The target was a DUF971 domain-containing protein from an Acidimicrobiia bacterium.

Target sequence: MSTFPQRIEVNEGTRVDITWDDGTETSYPARQLRVACMCAGCREPVGQAALQALLAGDDPITITETALVGGYALRFVFGPDGHGTGVYPLEDLRAMTESTAQ

Starting nanobody, numbered sequentially along the chain: QVQLVESGGGLAQAGGSLRLSCAASGRIDSNTYFAWFRQPPGKEREFVAAGHWSGEFTYYADSVKGRFTISRDNAKNTVYLQMNSLKPEDTAVYYCAARSTSISVNPAKYDYWGQGTQVTVSS

Co-folded model of the target and the binder:
């Protein structure tokens, strides 16, 4: 049986907190999510260079828009760069933090 | 096609609580997102909190995290903003807003707005 979210909360624009149906809580800084984006643009060298420039800057990475996609994934639009093409399956988000749970 | 009416505003003392209600009518479905914005005196409208109509997906501004809670009652088609530990800087006109595509912190993205309800917090 796969684990499903019971609650998803975007906090302060800088963090996503998920309470799973097994009682586990996971937390994802917006910066971590932005770095983890697997969209086609982010896989290209130009996209990676833009990301590195963003990370070198002084502005905090924030979430300015968010949606549930098909009931199984999250989409975010990030500031300050306006990047919004990444889709994050809930099961991948869960797997992302399993090695850090202990 | 969505009508929103806020209520529950008023005067509170610092440290006190208020609960705002946003009664919704018209075409509301599982794709609808609701948000609360506020406009402090002399300032632009700012994002407070938002949620999906399902109730499990929420977003809180830094200034209200841990003090305000958004919730809903499907039977009454009503969204609530529970405001605890009120501060004088929470003084504003509070607006309920709705859209069908996503939660956004940008008020310009919202299609439907209520008339607003005044909240005043005295020290």
């Amino acid at each position: 049986m796969s684990t499903f979210p019971q609650r998803i909360e975007v906090n302060e624009g800088t963090r996503v907190d998920i309470t799973w149906d097994d009682g586990t809580e996971t937390s994802y800084p917006a910066r971590q999510l932005r770095v983890a984006c697997m969209c086609a643009g982010c896989r290209e060298p130009v996209g990676q260079a833009a990301l590195q420039a963003l990370l070198a800057g002084d502005d905090p990475i924030t979430i300015t828009e968010t949606a549930l996609v098909g009931g199984y994934a999250l989409r975010f639009v990030f500031g300050p760069d306006g990047h919004g093409t990444g889709v994050y399956p809930l099961e991948d988000l869960r797997a992302m933090t399993e090695s850090t749970a202990q | 096609q969505v009508q929103l009416v806020e209520s529950g505003g008023g005067l509170a003392q610092a440290g006190g609580s208020l609960r705002l209600s946003c009664a919704a009518s018209g075409r509301i479905d599982s794709n609808t997102y609701f948000a609360w914005f506020r406009q402090p005196p002399g300032k632009e409208r700012e994002f407070v909190a938002a949620g999906h109509w399902s109730g499990e997906f929420t977003y809180y501004a830094d200034s209200v995290k841990g003090r305000f809670t958004i919730s809903r009652d499907n039977a009454k088609n009503t969204v609530y903003l529970q405001m605890n530990s009120l501060k004088p800087e929470d003084t504003a006109v509070y607006y309920c807003a709705a859209r069908s595509t996503s939660i956004s912190v940008n008020p310009a993205k919202y299609d439907y707005w209520g008339q607003g309800t005044q909240v005043t917090v005295s020290s």

All structures and binding outcomes described here came from computation rather than experiment.

Introduced into the starting nanobody, the first baseline, V105T produced a large predicted loss in binding. Val105 of CDR3 had rested against target Thr64 and shared a backbone hydrogen bond with it, whereas the mutant could not be placed reliably on the target. Threonine nearly matches valine in shape, which suggested that its hydroxyl was unwelcome at this contact.

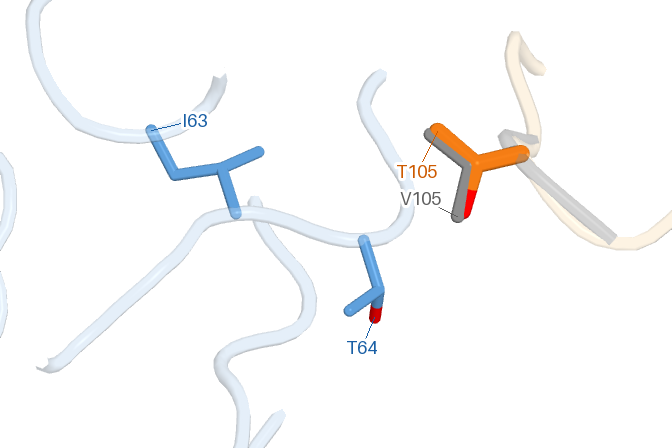
V105T overlaid on the baseline pose near target Ile63 and Thr64, with the old side chain gray, the new one orange and target residues blue. Throughout, dashed lines are the polar contacts of just the one model drawn; the description keeps to bonds found in a majority of the models.

The sequence containing K109S was predicted to bind much more loosely. Lys109 of CDR3 had formed a salt bridge with target Glu65, which short, neutral serine could not reproduce. That loss may have contributed, although the mutant's pose was too uncertain to confirm it.

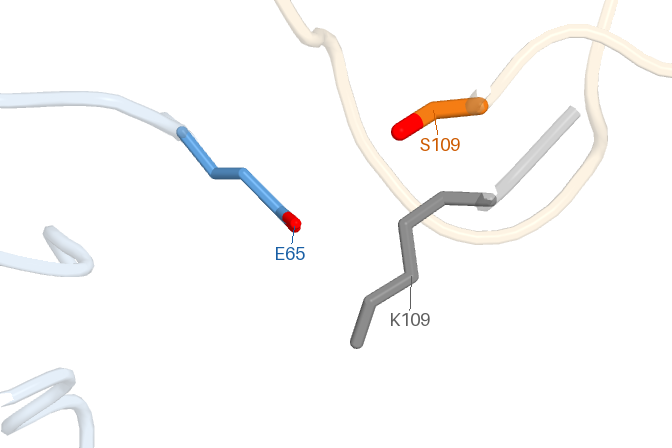
K109S beside target Glu65.

According to the prediction, the F57P mutant bound far worse than the baseline, with no dependable pose. Phe57 of CDR2 had covered a largely hydrophobic target patch comprising Ile8, Thr66, Ala67, Leu68 and Leu74. Proline probably covered less of it and may also have distorted the neighboring backbone.

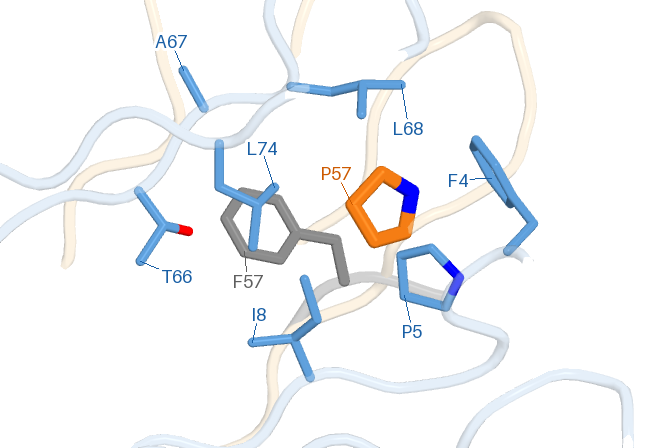
F57P among target Ile8, Thr66, Ala67, Leu68 and Leu74.

Y33R was classed as strongly affinity-reducing in the model. Tyr33 of CDR1 had lain against target Ala67 and hydrogen-bonded to the backbone of Leu68. No clear arrangement emerged for arginine, whose flexible, charged side chain was presumably a poor substitute beside these nonpolar residues.

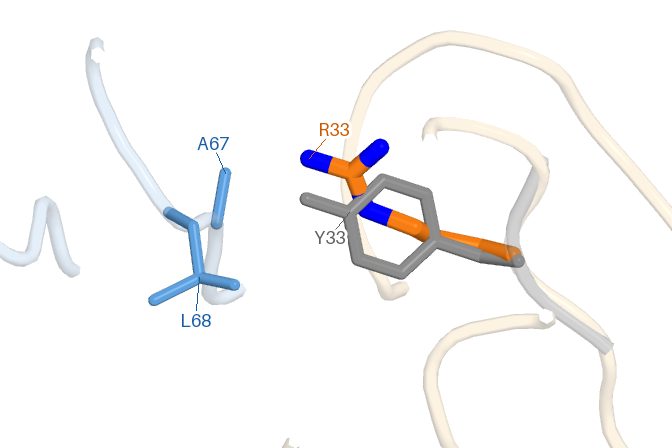
Y33R overlaid on the baseline pose near target Ala67 and Leu68.

Y33I appeared to impair predicted binding severely, again leaving the pose unresolved. Isoleucine is hydrophobic but has neither a ring nor a hydroxyl. Together, the two substitutions suggested that this position depended on tyrosine's combination of flat packing surface and hydrogen bonding.

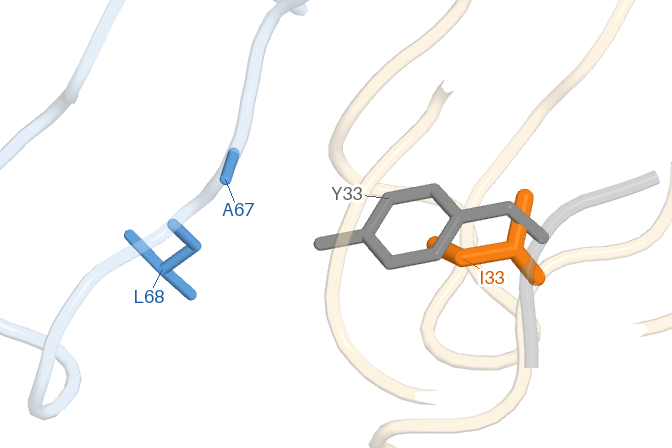
Y33I beside target Ala67 and Leu68.

Introduced together, Y59K+S102Q produced a large computed loss in binding and no trustworthy complex. Tyr59 of CDR2 had contacted target Val10, Gly13 and Ile63, hydrogen-bonding to the Ile63 backbone, while Ser102 of CDR3 had hydrogen-bonded to target Glu65. Either a charge on that nonpolar surface or a longer side chain beside the glutamate could have been responsible.

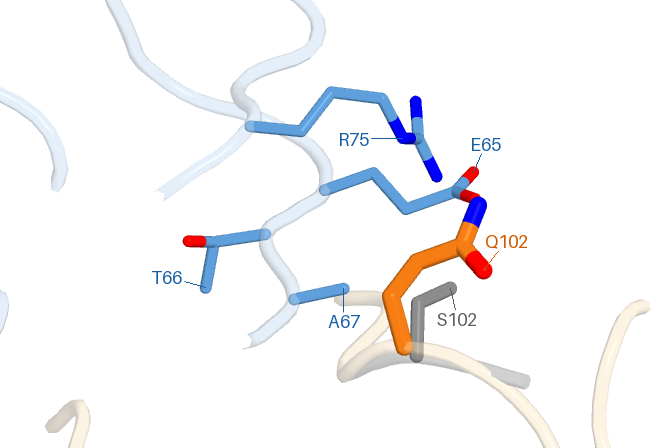
S102Q overlaid on the baseline pose near target Glu65, Thr66, Ala67 and Arg75.

The sequence containing H52L was predicted to bind much more tightly and became the baseline. His52 of CDR2 had packed against target Leu68, yet the new leucine only grazed it, so the contacts did not explain the gain. A nonpolar side chain may simply have suited the hydrophobic surroundings better.

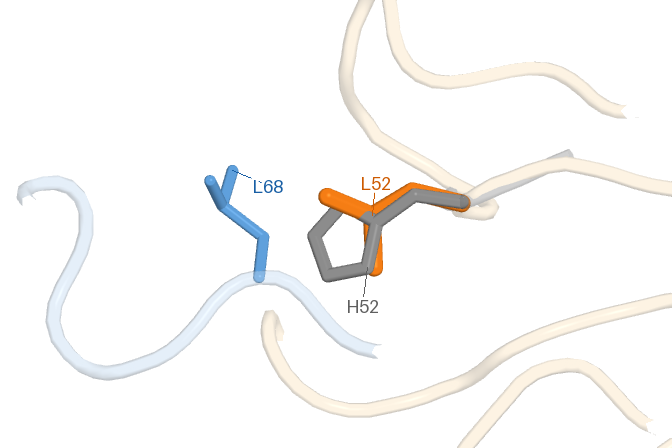
H52L beside target Leu68.

According to the prediction, the E56D mutant bound far worse than this baseline. Glu56 of CDR2 had leaned on target Arg7 and shared a backbone hydrogen bond with Ile8. Aspartate made only marginal contact with target Gln6, Arg7 and Ile8, although binder Thr58 gained a hydrogen bond to the Ile8 backbone. Since the charge was unchanged, glutamate's extra reach probably mattered.

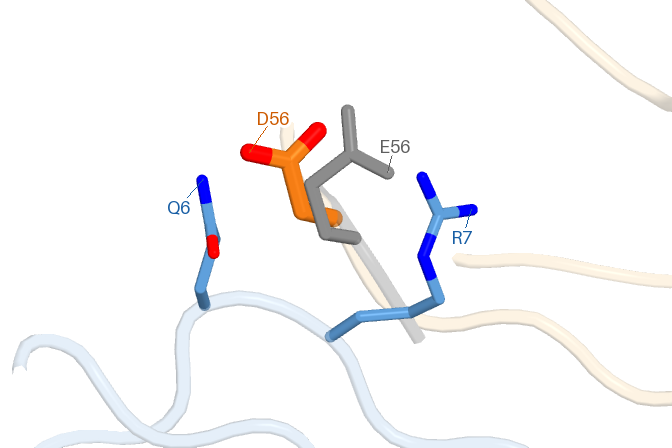
E56D beside target Gln6 and Arg7.

F57Q+Y59M was computed to be strongly affinity-reducing. Gln57 hydrogen-bonded to target Thr66 and the Leu68 backbone but gave up phenylalanine's contacts with Ile8 and Leu74. Met59 still met target Val10 and Ile63 and reached Glu12 and Thr64, but lost the Gly13 contact and tyrosine's hydrogen bond. Binder Asp62 also left the like-charged target Glu12. The new polar bonds apparently failed to offset the losses, though the two mutations could not be judged separately.

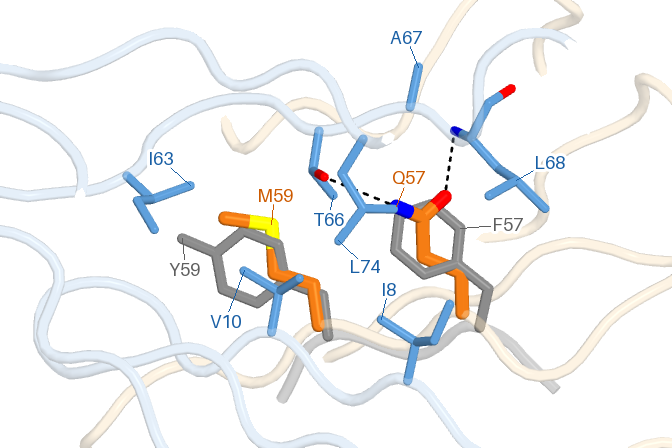
F57Q+Y59M among target Ile8, Val10, Ile63, Thr66, Ala67, Leu68 and Leu74.

F57V+S102I appeared to impair modelled binding greatly, and no credible pose was obtained. Valine may have been too short for the target's hydrophobic patch, while isoleucine could not replace serine's hydrogen bond to target Glu65. Either change might have sufficed.

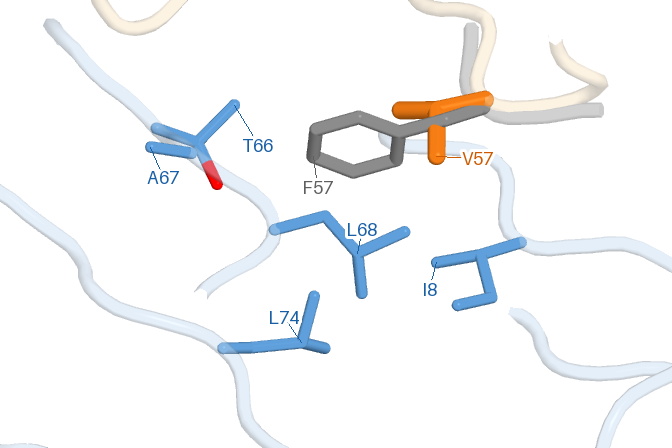
F57V overlaid on the baseline pose near target Ile8, Thr66, Ala67, Leu68 and Leu74.

Introduced into the baseline, Y59K+I103L produced a steep fall in predicted binding, with the binder's placement uncertain. Besides removing the Tyr59 ring, the pair altered Ile103 of CDR3, which had packed against target Thr66 and paired with its backbone. Leucine lacks the β-branching that favors an extended strand and may have weakened this pairing, but its effect was not isolated.

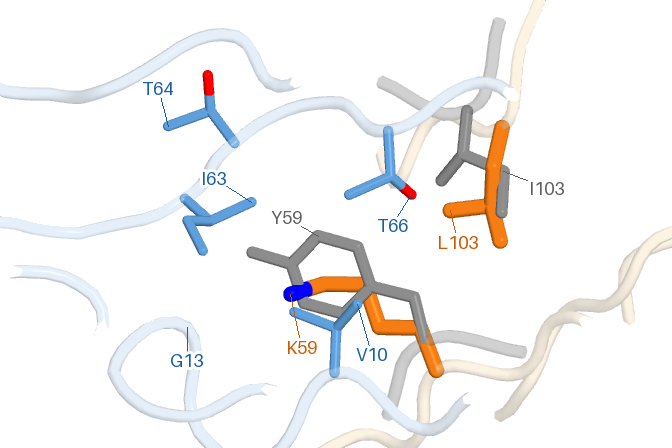
Y59K+I103L among target Val10, Gly13, Ile63, Thr64 and Thr66.

The sequence containing I103L+S104T was expected to bind much more loosely and likewise lacked a reliable pose. Ser104 of CDR3 had sat against target Glu65, where threonine's extra methyl group may have caused crowding. Both mutations were conservative, hinting that this stretch required a close steric fit.

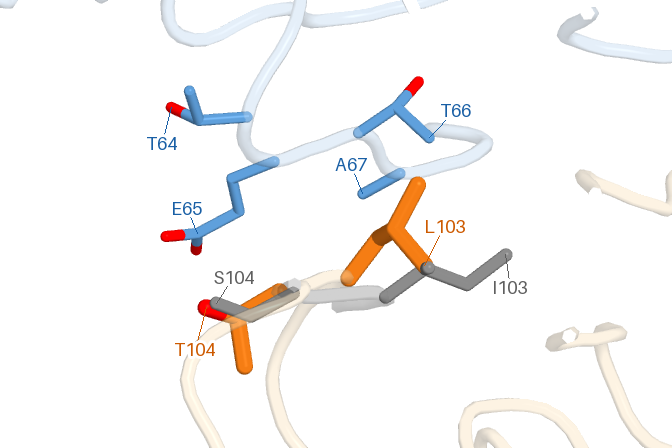
I103L+S104T overlaid on the baseline pose near target Thr64, Glu65, Thr66 and Ala67.

According to the prediction, the F57L+V105S mutant bound worse than the baseline. Leu57 kept all of phenylalanine's target contacts except Leu74, whereas Ser105 scarcely reached target Thr64 and lost the backbone hydrogen bond. Among other shifts, binder Leu52 settled against target Leu68, binder Glu56 moved from target Arg7 to Gln6, and framework Lys65 lost a salt bridge to target Glu9. Given the earlier V105T result, a polar residue at position 105 was the likelier cause.

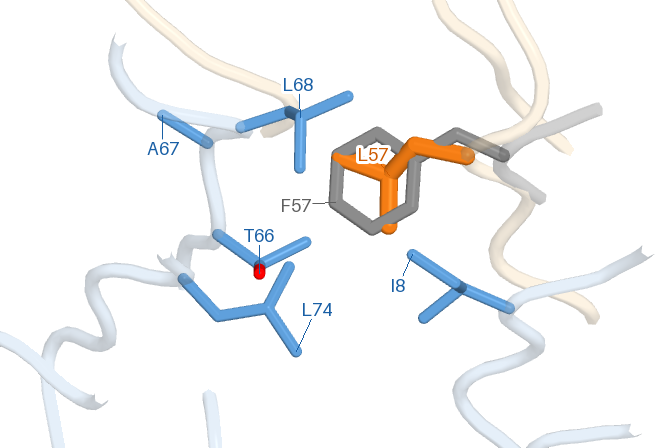
F57L among target Ile8, Thr66, Ala67, Leu68 and Leu74.

G55F+F57L was classed as affinity-enhancing in the model and was carried forward alongside H52L. Gly55 of CDR2 had made no stable target contact, but phenylalanine there reached target Phe4, Pro5, Gln6, Ile8 and Leu68. Leu57 retained target Ile8, Thr66 and Ala67 while relinquishing Leu68 and Leu74, and binder Leu52 now packed against Leu68. The added ring plausibly buried hydrophobic surface that glycine had left uncovered.

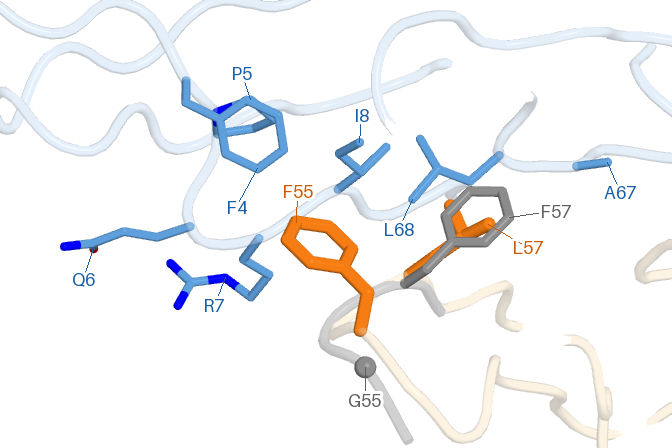
G55F+F57L among target Phe4, Pro5, Gln6, Arg7, Ile8, Ala67 and Leu68.

T58P appeared to impair predicted binding relative to the new baseline. Thr58 of CDR2 had formed backbone hydrogen bonds with target Ile8 and Val10, and proline, which has no amide hydrogen, kept only the latter. It touched target Arg7 and Glu9, and binder Glu56 gained a salt bridge with Arg7. However, binder Phe55, Leu57 and Ile103 lost their packing against target Phe4, Ala67 and Thr66, respectively, suggesting that the interrupted strand pairing loosened the wider interface.

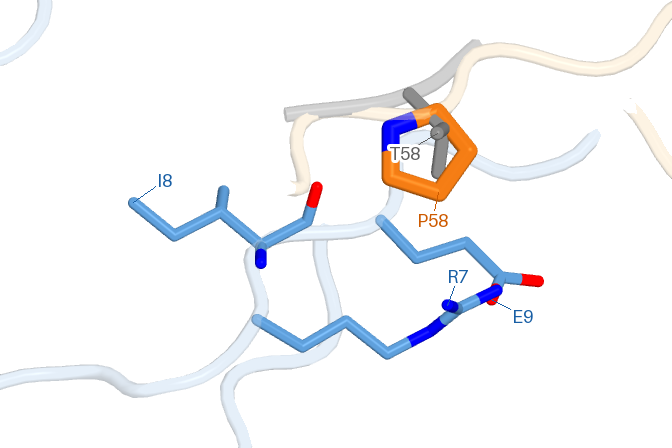
T58P beside target Arg7, Ile8 and Glu9.

Introduced into the baseline, the reversion L57F produced essentially no net change in predicted binding and was not retained. Phenylalanine recovered target Leu68 and Leu74. Meanwhile, binder Ser102 replaced Ser104 in packing against target Glu65, and binder Lys109 lost its salt bridge, so that bond was not indispensable in every background. Because leucine and phenylalanine performed alike here, the preceding gain was best attributed to G55F.

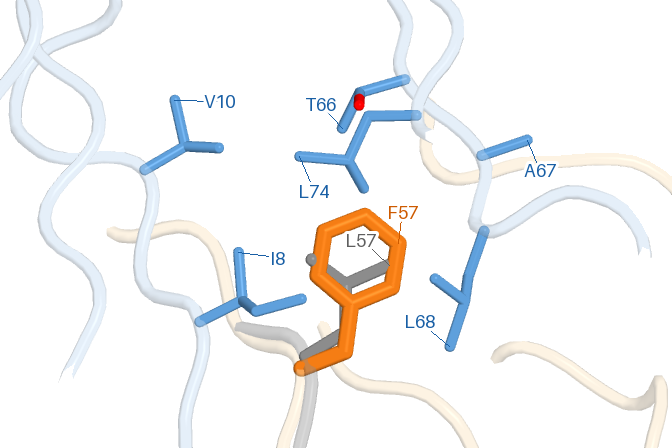
L57F among target Ile8, Val10, Thr66, Ala67, Leu68 and Leu74.

The best design overall therefore carried H52L+G55F+F57L. It had a confidently modelled interface and was predicted to bind far better than the starting nanobody.

Final sequence: QVQLVESGGGLAQAGGSLRLSCAASGRIDSNTYFAWFRQPPGKEREFVAAGLWSFELTYYADSVKGRFTISRDNAKNTVYLQMNSLKPEDTAVYYCAARSTSISVNPAKYDYWGQGTQVTVSS

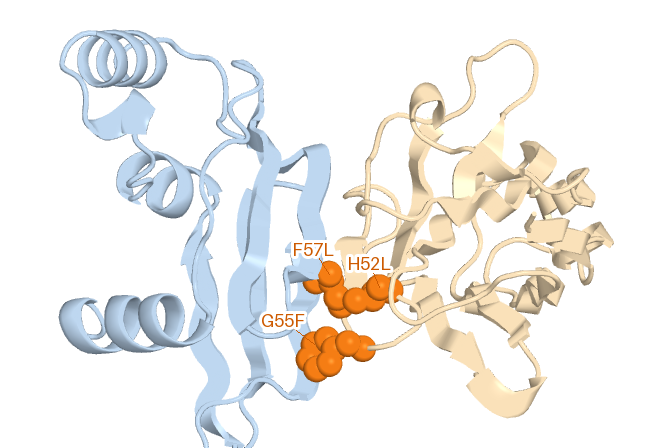
The final complex, with the target pale blue, the binder pale orange and side chains differing from the start as orange spheres.

The predictions favored a binder that paired its backbone with two stretches of the target: binder positions 56, 58 and 60 with target Ile8, Val10 and Glu12, and binder positions 103 and 105 with target Thr66 and Thr64. Over the hydrophobic surface around target Ile8 and Leu68, they favored leucine at binder position 52, phenylalanine at 55 and either residue at 57. Binder Tyr33 and Tyr59 supplied both packing and hydrogen bonds to the target backbone, Glu56 supplied reach toward target Arg7, and Arg99, Ser102 and Lys109 provided charged or polar partners for target Glu65.

The predictions disfavored proline at binder positions 57 and 58, a polar residue at 105, a shorter acid at 56, serine at 109, and arginine or isoleucine at 33. Changes at 59 and 102–104, and valine or glutamine at 57, also fared poorly, although these were examined only in pairs.